The target is a DUF4258 domain-containing protein.

Target sequence: MIVESIRLRRKIKEKIETKHSITLIEIEKVLLENNPKFRKAKDCFIGMGLWKRHLTIFFNYNAKVKEAGIITAYPSSKWQIKLYKQMK

Starting antibody Fv, with each chain numbered sequentially: VH: QVQLQESGPGLVKPSETLSLTCTVSGGSISSEYYNWGWIRQPPGKGLEWIGSIYYEDFTKYNPSLKSRVTISVDTSKNQFSLKMNSMTAADTAVYYCAREEIRRTEYRVSRRSLGFQYWGQGTLVTVSS VL: QSALTQPPSVSGAPGQRVAISCTGSSANSGGSSDVHWYQQLPRTAPKLLIYGNDQRPSGVPDRFSGSQSGTSASLVITGLQPEDEADYFCQSYDRSLRARVFGTGTKVTVL

Structure prediction before any mutation:
Amino acid sequence: MIVESIRLRRKIKEKIETKHSITLIEIEKVLLENNPKFRKAKDCFIGMGLWKRHLTIFFNYNAKVKEAGIITAYPSSKWQIKLYKQMK
Amino acid sequence: QVQLQESGPGLVKPSETLSLTCTVSGGSISSEYYNWGWIRQPPGKGLEWIGSIYYEDFTKYNPSLKSRVTISVDTSKNQFSLKMNSMTAADTAVYYCAREEIRRTEYRVSRRSLGFQYWGQGTLVTVSS
Amino acid sequence: QSALTQPPSVSGAPGQRVAISCTGSSANSGGSSDVHWYQQLPRTAPKLLIYGNDQRPSGVPDRFSGSQSGTSASLVITGLQPEDEADYFCQSYDRSLRARVFGTGTKVTVL
Repeated sequence: MIVESIRLRRKIKEKIETKHSITLIEIEKVLLENNPKFRKAKDCFIGMGLWKRHLTIFFNYNAKVKEAGIITAYPSSKWQIKLYKQMK
Repeated sequence: QVQLQESGPGLVKPSETLSLTCTVSGGSISSEYYNWGWIRQPPGKGLEWIGSIYYEDFTKYNPSLKSRVTISVDTSKNQFSLKMNSMTAADTAVYYCAREEIRRTEYRVSRRSLGFQYWGQGTLVTVSS
Repeated sequence: QSALTQPPSVSGAPGQRVAISCTGSSANSGGSSDVHWYQQLPRTAPKLLIYGNDQRPSGVPDRFSGSQSGTSASLVITGLQPEDEADYFCQSYDRSLRARVFGTGTKVTVL
């Protein structure tokens, strides 16, 4: 999967910043720059990666323009970090 | 009117470390809309991207050089710097600093840049014993 | 290191049209990739001439135009003038290297 751009709607941006102090820049560095690993979920995609801290990011993917529409993001759990290290 | 100016030694001995500084005036180096890059050009040859530093000190380097390159920023002086270890004659070049604009809004960011619009005048670095 | 391929030189008489090709490797996948063009006059820093394949910065004459198709991009200079004699470089992003890459450069000579 290739992600070329990220869209973060205002309500989601405010929620993630308030709850986890996660910004669009942090999501950008994880999903666009820092060797993210992707997994398909039932109705969305999950991106995981490390920049400053390990993040788990849920998103909708528009394959035509390769854009990730962020649903939510939070600091990864210990189990998610272990899963990330085992992924290729 | 953003202006960039390279400074540092014009002569470096083989195996030693190059240290260059780019001073930014007319704008803040701390901006999420810009990346700050180093590009070099051997005399009579083409351009080679060395690396860039992004907002909040995230760095990317040309894979061919990354083992001996460090780029850093000093926000208090509005400067960013290049350190390149183990210099050889093949590293003789004009070194440019440049500002790259990112396609970013408050709610969207793209990997697609708008190019390097502002460049320093360049500084020649000669590697010779 | 990977480079974008350009012809080493092109020439034209004043008033003529010249075109410079910029051919990428496999790095330009995903439907389209942005190509930027720089003009470098003798002993000066590069100047951004075209960005995003076909956009002109303020102050660049409309006789300069860019286009992109597949793995190839083109810079066209119409109405060639003596001051257009310079080196021209394309630049893009290589996804496999995760690096900015410049073209090999083209010297434009005005006859």

All structures and outcomes described here came from computation, and none was measured in an experiment.

Following light R95S, the complex was predicted to be about as stable as the starting one. The arginine had rested against target I2 and formed a salt bridge with target E4, whereas serine only grazed I2. That bridge therefore seemed dispensable. The starting design was kept.

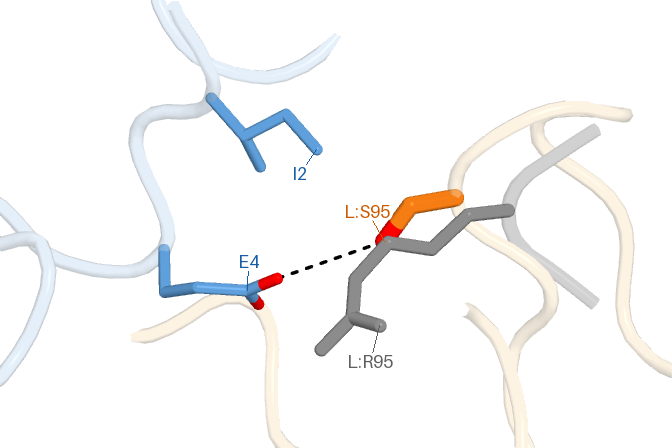
Light R95S near target I2 and E4, with the old side chain in gray, the new one in orange and target residues in blue. These views use one predicted model apiece and draw its polar contacts as dashes; the discussion ignores those that don't recur across predictions.

The variant combining heavy Y54P and V109I was judged severely detrimental, and it could not be placed on the target with confidence. Heavy Y54 had lain against target K29. Heavy V109 had made a backbone hydrogen bond with target I6 while nestling among I6, L24 and E28. Proline may have distorted CDR-H2, or isoleucine may have crowded a snug site, but the two effects could not be separated.

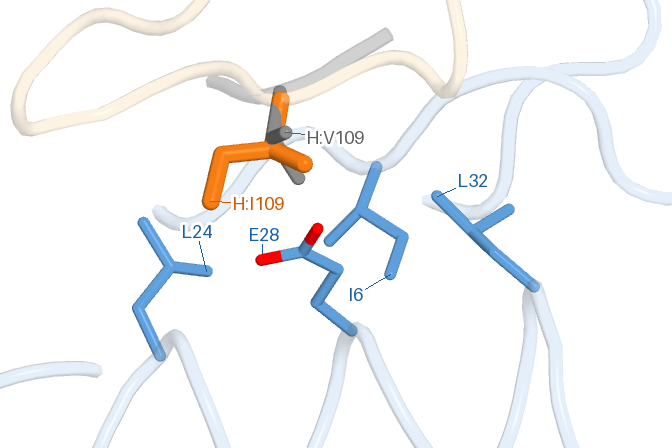
Heavy V109I with target I6, L24, E28 and L32.

With light R95Y and R98K, the binder was predicted to hold the target more firmly. Tyrosine covered target I2 and E4 and hydrogen-bonded to E4, which also gained a salt bridge from heavy R112. Lysine only brushed target N35, giving up the arginine's hydrogen bonds to N35 and the target E33 backbone. An aromatic ring with a hydroxyl plausibly suited the neighboring nonpolar and acidic side chains, although neither change was tested alone. This became the best design so far.

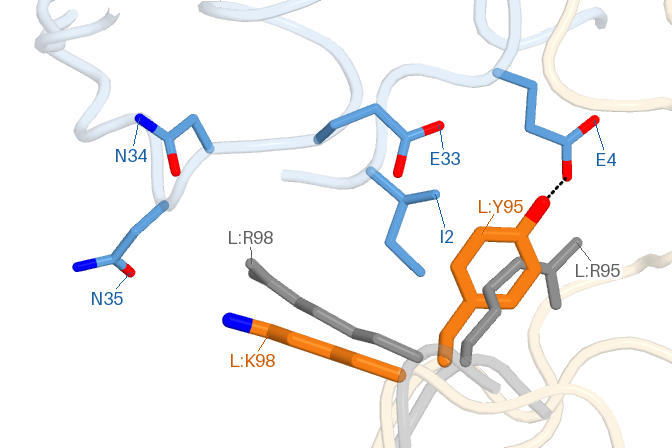
Light R95Y and R98K with target I2, E4, E33, N34 and N35.

Variant heavy R108H had a predicted affinity similar to that of the best design so far. Arginine had formed a salt bridge with target E67, but it also lay against the like-charged target R7. Histidine kept the R7 contact and hydrogen-bonded to E67, so weaker attraction and relieved repulsion may have canceled. The change was set aside.

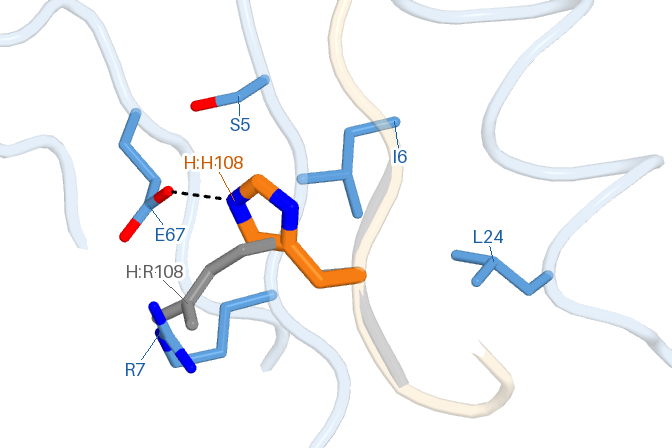
Heavy R108H with target S5, I6, R7, L24 and E67.

Following heavy Y107L and S110N, the modelled complex was less stable. Leucine kept the backbone hydrogen bond to target L8 and touched L8, R10 and K13. Asparagine leaned on target S5 but lost the serine's hydrogen bond to the target E4 backbone. That loss, or the removal of an aromatic face from beside two cationic side chains, may have outweighed a new salt bridge from heavy E106 to target R10.

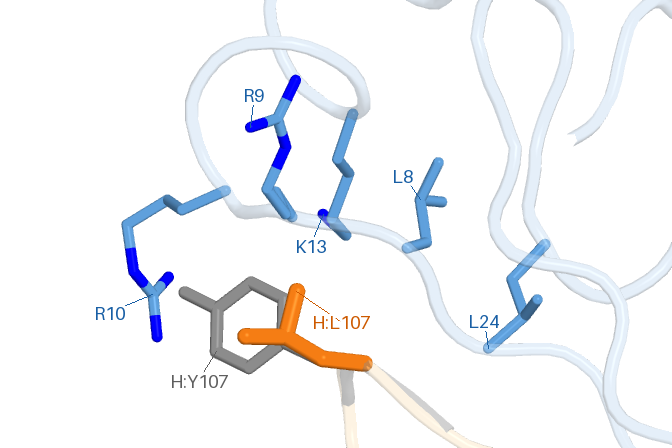
Heavy Y107L with target L8, R9, R10, K13 and L24.

Heavy T105P was judged strongly detrimental, leaving no reliable model of the complex. Threonine had made only slight contact with target L24, so lost contact hardly explained the result. More likely, proline's restricted backbone and missing amide hydrogen disturbed the shape of CDR-H3.

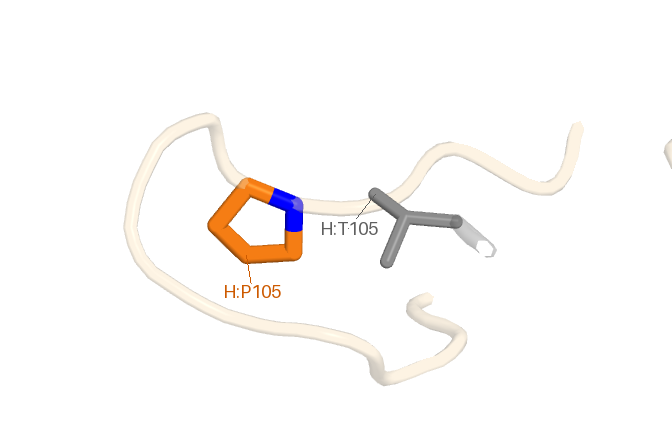
Heavy T105P, with the variant laid onto the earlier design's pose and no target residue close enough to draw.

With heavy Y107K and R112N, the binder was expected to hold the target less firmly. Lysine preserved the backbone bond to target L8 but lost the ring's contacts with target R10 and K13, whose positive charges may have repelled it. Asparagine could not maintain the salt bridge to target E4. Either loss could have mattered, and a new backbone hydrogen bond from light G30 to target K66 did not compensate.

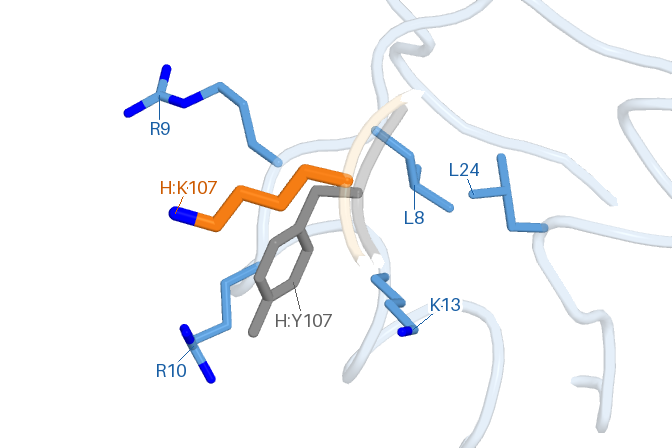
Heavy Y107K with target L8, R9, R10, K13 and L24.

The variant carrying heavy I102Y and light S32G had a much lower predicted affinity. Neither residue at heavy 102 touched the target consistently, and light 32 went from skimming target E4 to skimming E4 and K66. These contacts did not account for so large a drop. The bulkier tyrosine or more flexible glycine may have unsettled the binder's own loops.

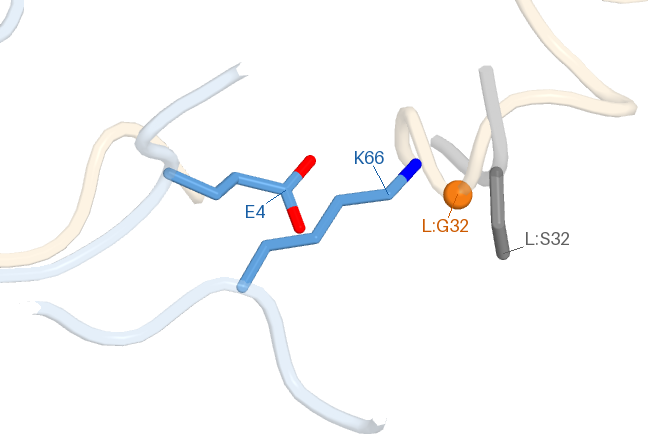
Light S32G with target E4 and K66.

Following heavy F58V and K60R, the complex was computed to be less stable. Phenylalanine had spanned target K29, E33, N34 and W51, but valine reached only K29 and W51. Arginine kept the lysine's hydrogen bond to the target E33 backbone and added a salt bridge to its side chain. Elsewhere, heavy Y54 lost target E33, and heavy R111 lost its bond to the target V3 backbone. The pair suggested that an extra charge interaction could not replace a broad aromatic contact here.

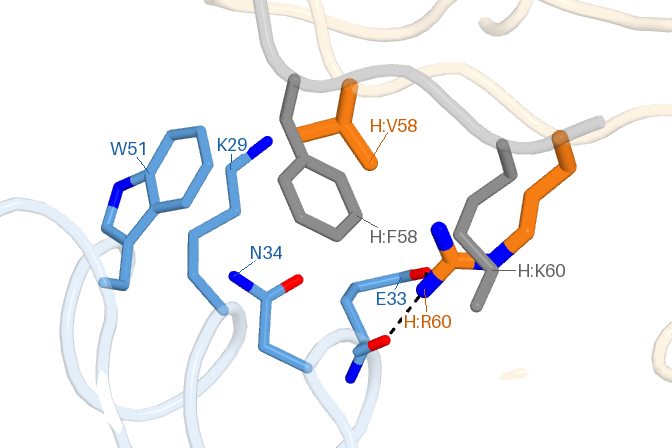
Heavy F58V and K60R with target K29, E33, N34 and W51.

The pairing of heavy Y54H and R111F was predicted to be highly detrimental. Tyrosine had covered target K29 and E33, whereas histidine scarcely reached K29, and neighboring heavy Y55 lost target I25. Phenylalanine retained the backbone bond to target E4 and lay against E4, L32 and E33. It could not, however, reproduce the arginine's hydrogen bonds to the backbone of target V3 and L32. Both sites gave up interactions, so the blame could not be assigned to one.

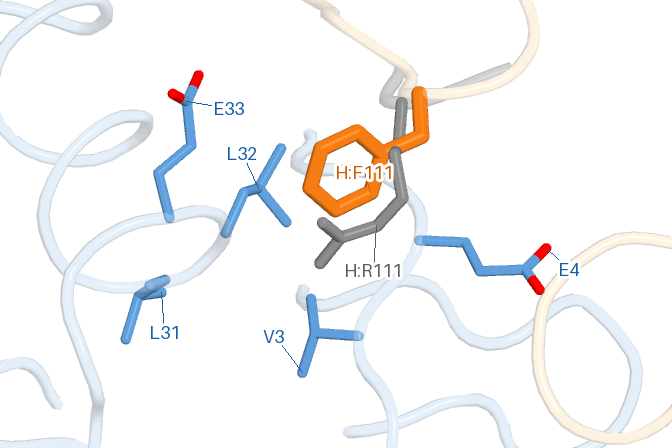
Heavy R111F with target V3, E4, L31, L32 and E33.

With heavy T105V and light G31V, the predicted hold on the target was far weaker, and no trustworthy binding arrangement emerged. The original residues had only grazed the target, threonine at L24 and glycine at I2 and K66. Valine resembles threonine in shape but lacks its hydroxyl, and it cannot readily adopt many of glycine's backbone angles. Either change might have altered a loop's conformation.

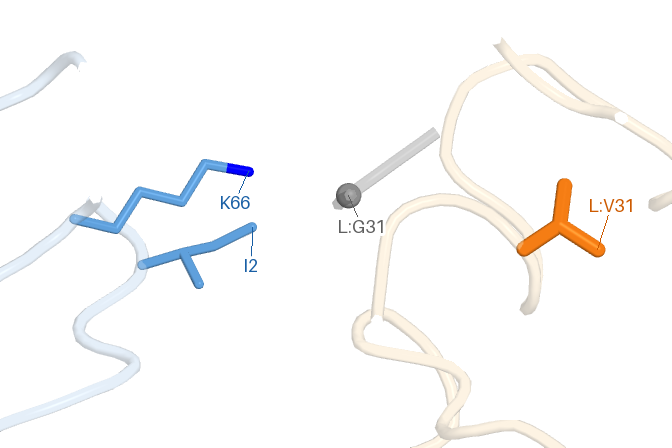
Light G31V near target I2 and K66, with the variant laid onto the earlier design's pose.

Variant heavy Y55W with R111H had a far lower computed affinity. Tryptophan failed to keep the tyrosine's contact with target I25, although heavy Y54 moved to touch I25 and W51. Histidine rested against target L32 and E33 but lost all of the arginine's hydrogen bonds, including the backbone pairing with target E4. Both replacements of heavy R111 thus pointed to a need for a long hydrogen-bond donor, though each had come with a second change.

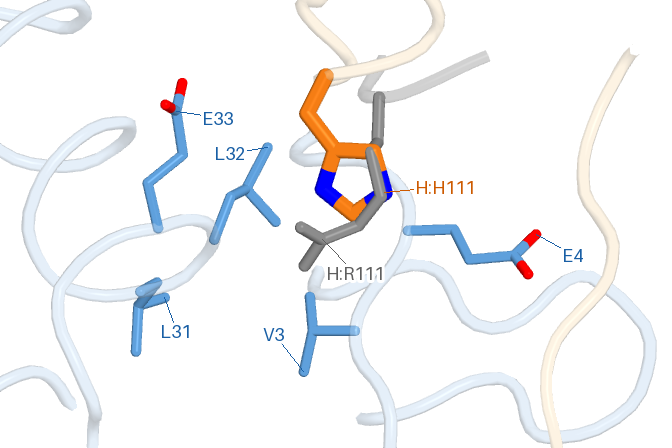
Heavy R111H with target V3, E4, L31, L32 and E33.

Following heavy V109S, the predicted complex was much less stable, and the binder's position became uncertain. Valine had sat among target I6, L24 and E28 while pairing with the I6 backbone. Serine is smaller, polar and less inclined to an extended strand, so it probably left this largely nonpolar site underfilled. Because the change came alone, it showed directly how much the modelled interface depended on this residue.

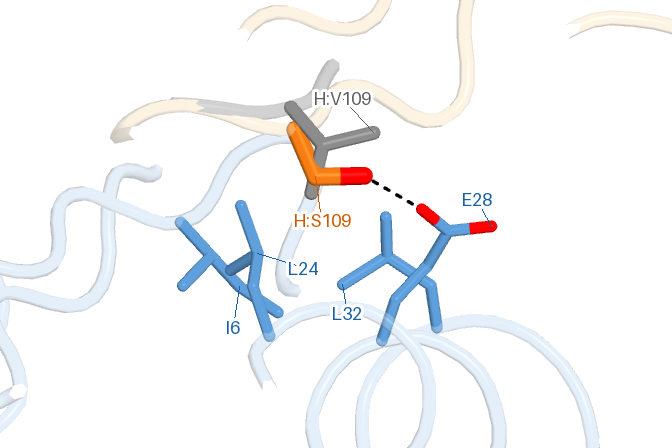
Heavy V109S with target I6, L24, E28 and L32.

Heavy R108H together with S113T was predicted to be beneficial. Histidine again lay against target R7 and replaced the salt bridge to target E67 with a hydrogen bond. Neither serine nor threonine at heavy 113 made lasting contact with the target. Since R108H alone had made little difference, the gain seemed to require S113T, by itself or in combination, perhaps because the branched side chain steadied CDR-H3. Both changes were carried forward.

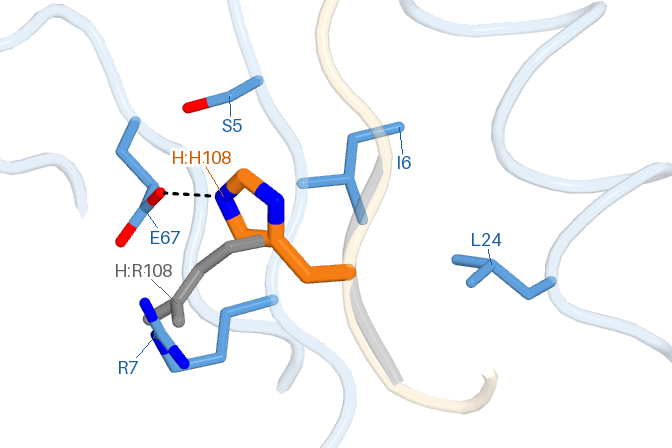
Heavy R108H with target S5, I6, R7, L24 and E67.

With light R100A, the binder was modelled as holding the target more firmly. Neither side chain engaged the target consistently, so the effect was presumably indirect. Heavy R111 gained a salt bridge to target E4, heavy K60 traded its backbone bond with target E33 for a salt bridge, and heavy Y54 took over target I25 from Y55. Heavy S110 lost its bond to the E4 backbone. Removing a bulky cation may have let the arginine-rich loops settle differently. This became the best design so far.

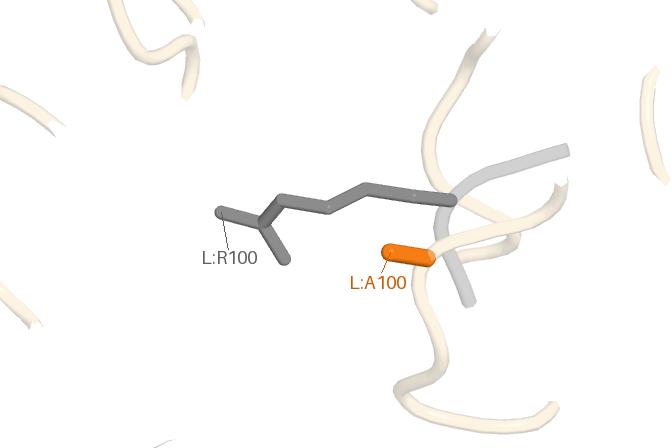
Light R100A, with no target residue close enough to draw.

The variant with heavy E56Y and Y107H had a lower predicted affinity. Tyrosine at heavy 56 still touched target W51 but lost the glutamate's salt bridge to target K52. Heavy Y54 also let go of target I25 and K29, with Y55 regaining I25. Histidine added a hydrogen bond to the target L8 backbone, yet of the tyrosine's contacts with L8, R10 and K13 it covered only R10. The lost charge pair and the smaller ring were both plausible causes.

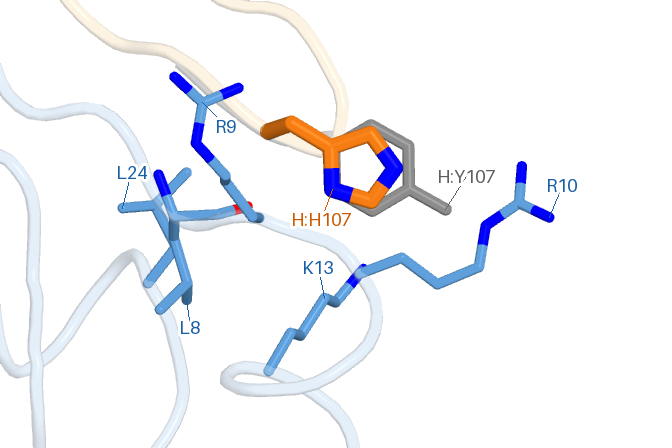
Heavy Y107H with target L8, R9, R10, K13 and L24.

Following heavy R104H and E106K, the modelled complex was far less stable, and the binder sat differently on the target. The salt bridges from heavy R104 to target E28 and from heavy E106 to target K13 both disappeared. Histidine instead hydrogen-bonded to target R10, which lysine only brushed. Reversing a charge beside a basic patch while removing a second charge pair probably undermined the original arrangement.

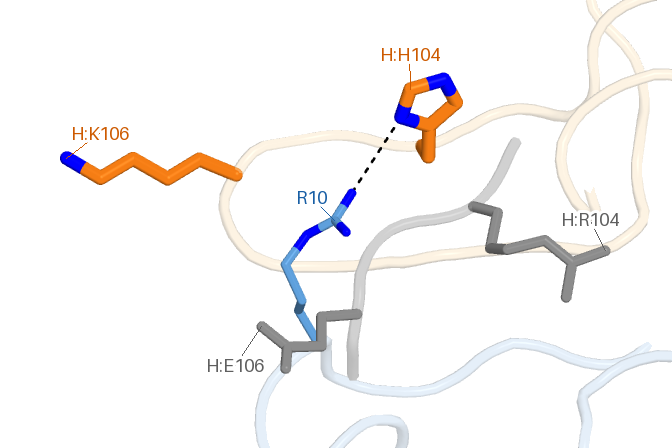
Heavy R104H and E106K near target R10, with the old binder laid onto the new pose.

The best design overall carried heavy R108H and S113T and light R95Y, R98K and R100A. It was predicted to bind far better than the starting design, with a confidently modelled interface.

Final sequence: VH: QVQLQESGPGLVKPSETLSLTCTVSGGSISSEYYNWGWIRQPPGKGLEWIGSIYYEDFTKYNPSLKSRVTISVDTSKNQFSLKMNSMTAADTAVYYCAREEIRRTEYHVSRRTLGFQYWGQGTLVTVSS VL: QSALTQPPSVSGAPGQRVAISCTGSSANSGGSSDVHWYQQLPRTAPKLLIYGNDQRPSGVPDRFSGSQSGTSASLVITGLQPEDEADYFCQSYDYSLKAAVFGTGTKVTVL

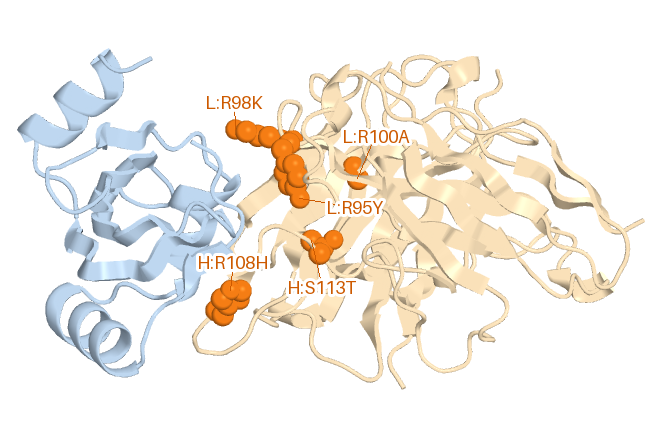
The whole final complex, with the target in pale blue, the binder in pale orange and side chains that differ from the start as orange spheres.

The predictions favored an extended CDR-H3 whose backbone paired with target L8, I6 and E4 through heavy 107, 109 and 111. The clearest side-chain preference was for a compact, nonpolar valine at heavy 109. Largely on the evidence of paired changes, they also favored tyrosine at heavy 107 against target R10 and K13, and large aromatics at heavy 54 and 58 over the surface formed by target I25, K29, E33, N34 and W51.

Around these contacts, the favored charges complemented the target's: heavy R111 and R112 at E4, heavy R104 at E28, heavy K60 at E33, heavy E106 at K13 and heavy E56 at K52. Heavy 108, between target R7 and E67, accepted histidine as readily as arginine. Light 95 tolerated serine or tyrosine, and light K98 reached the target E33 backbone and N35 in the final model. Away from direct contact, alanine was preferred at light 100, as was threonine at heavy 113 alongside H108.

The predictions argued against proline at heavy 105 and serine at heavy 109 and, less conclusively, against shrinking the aromatics, replacing heavy R111 or breaking the charge pairs at target K13, E28 and K52. They also called for care with loop residues that hardly touched the target, since changes there accompanied both gains and some of the largest losses.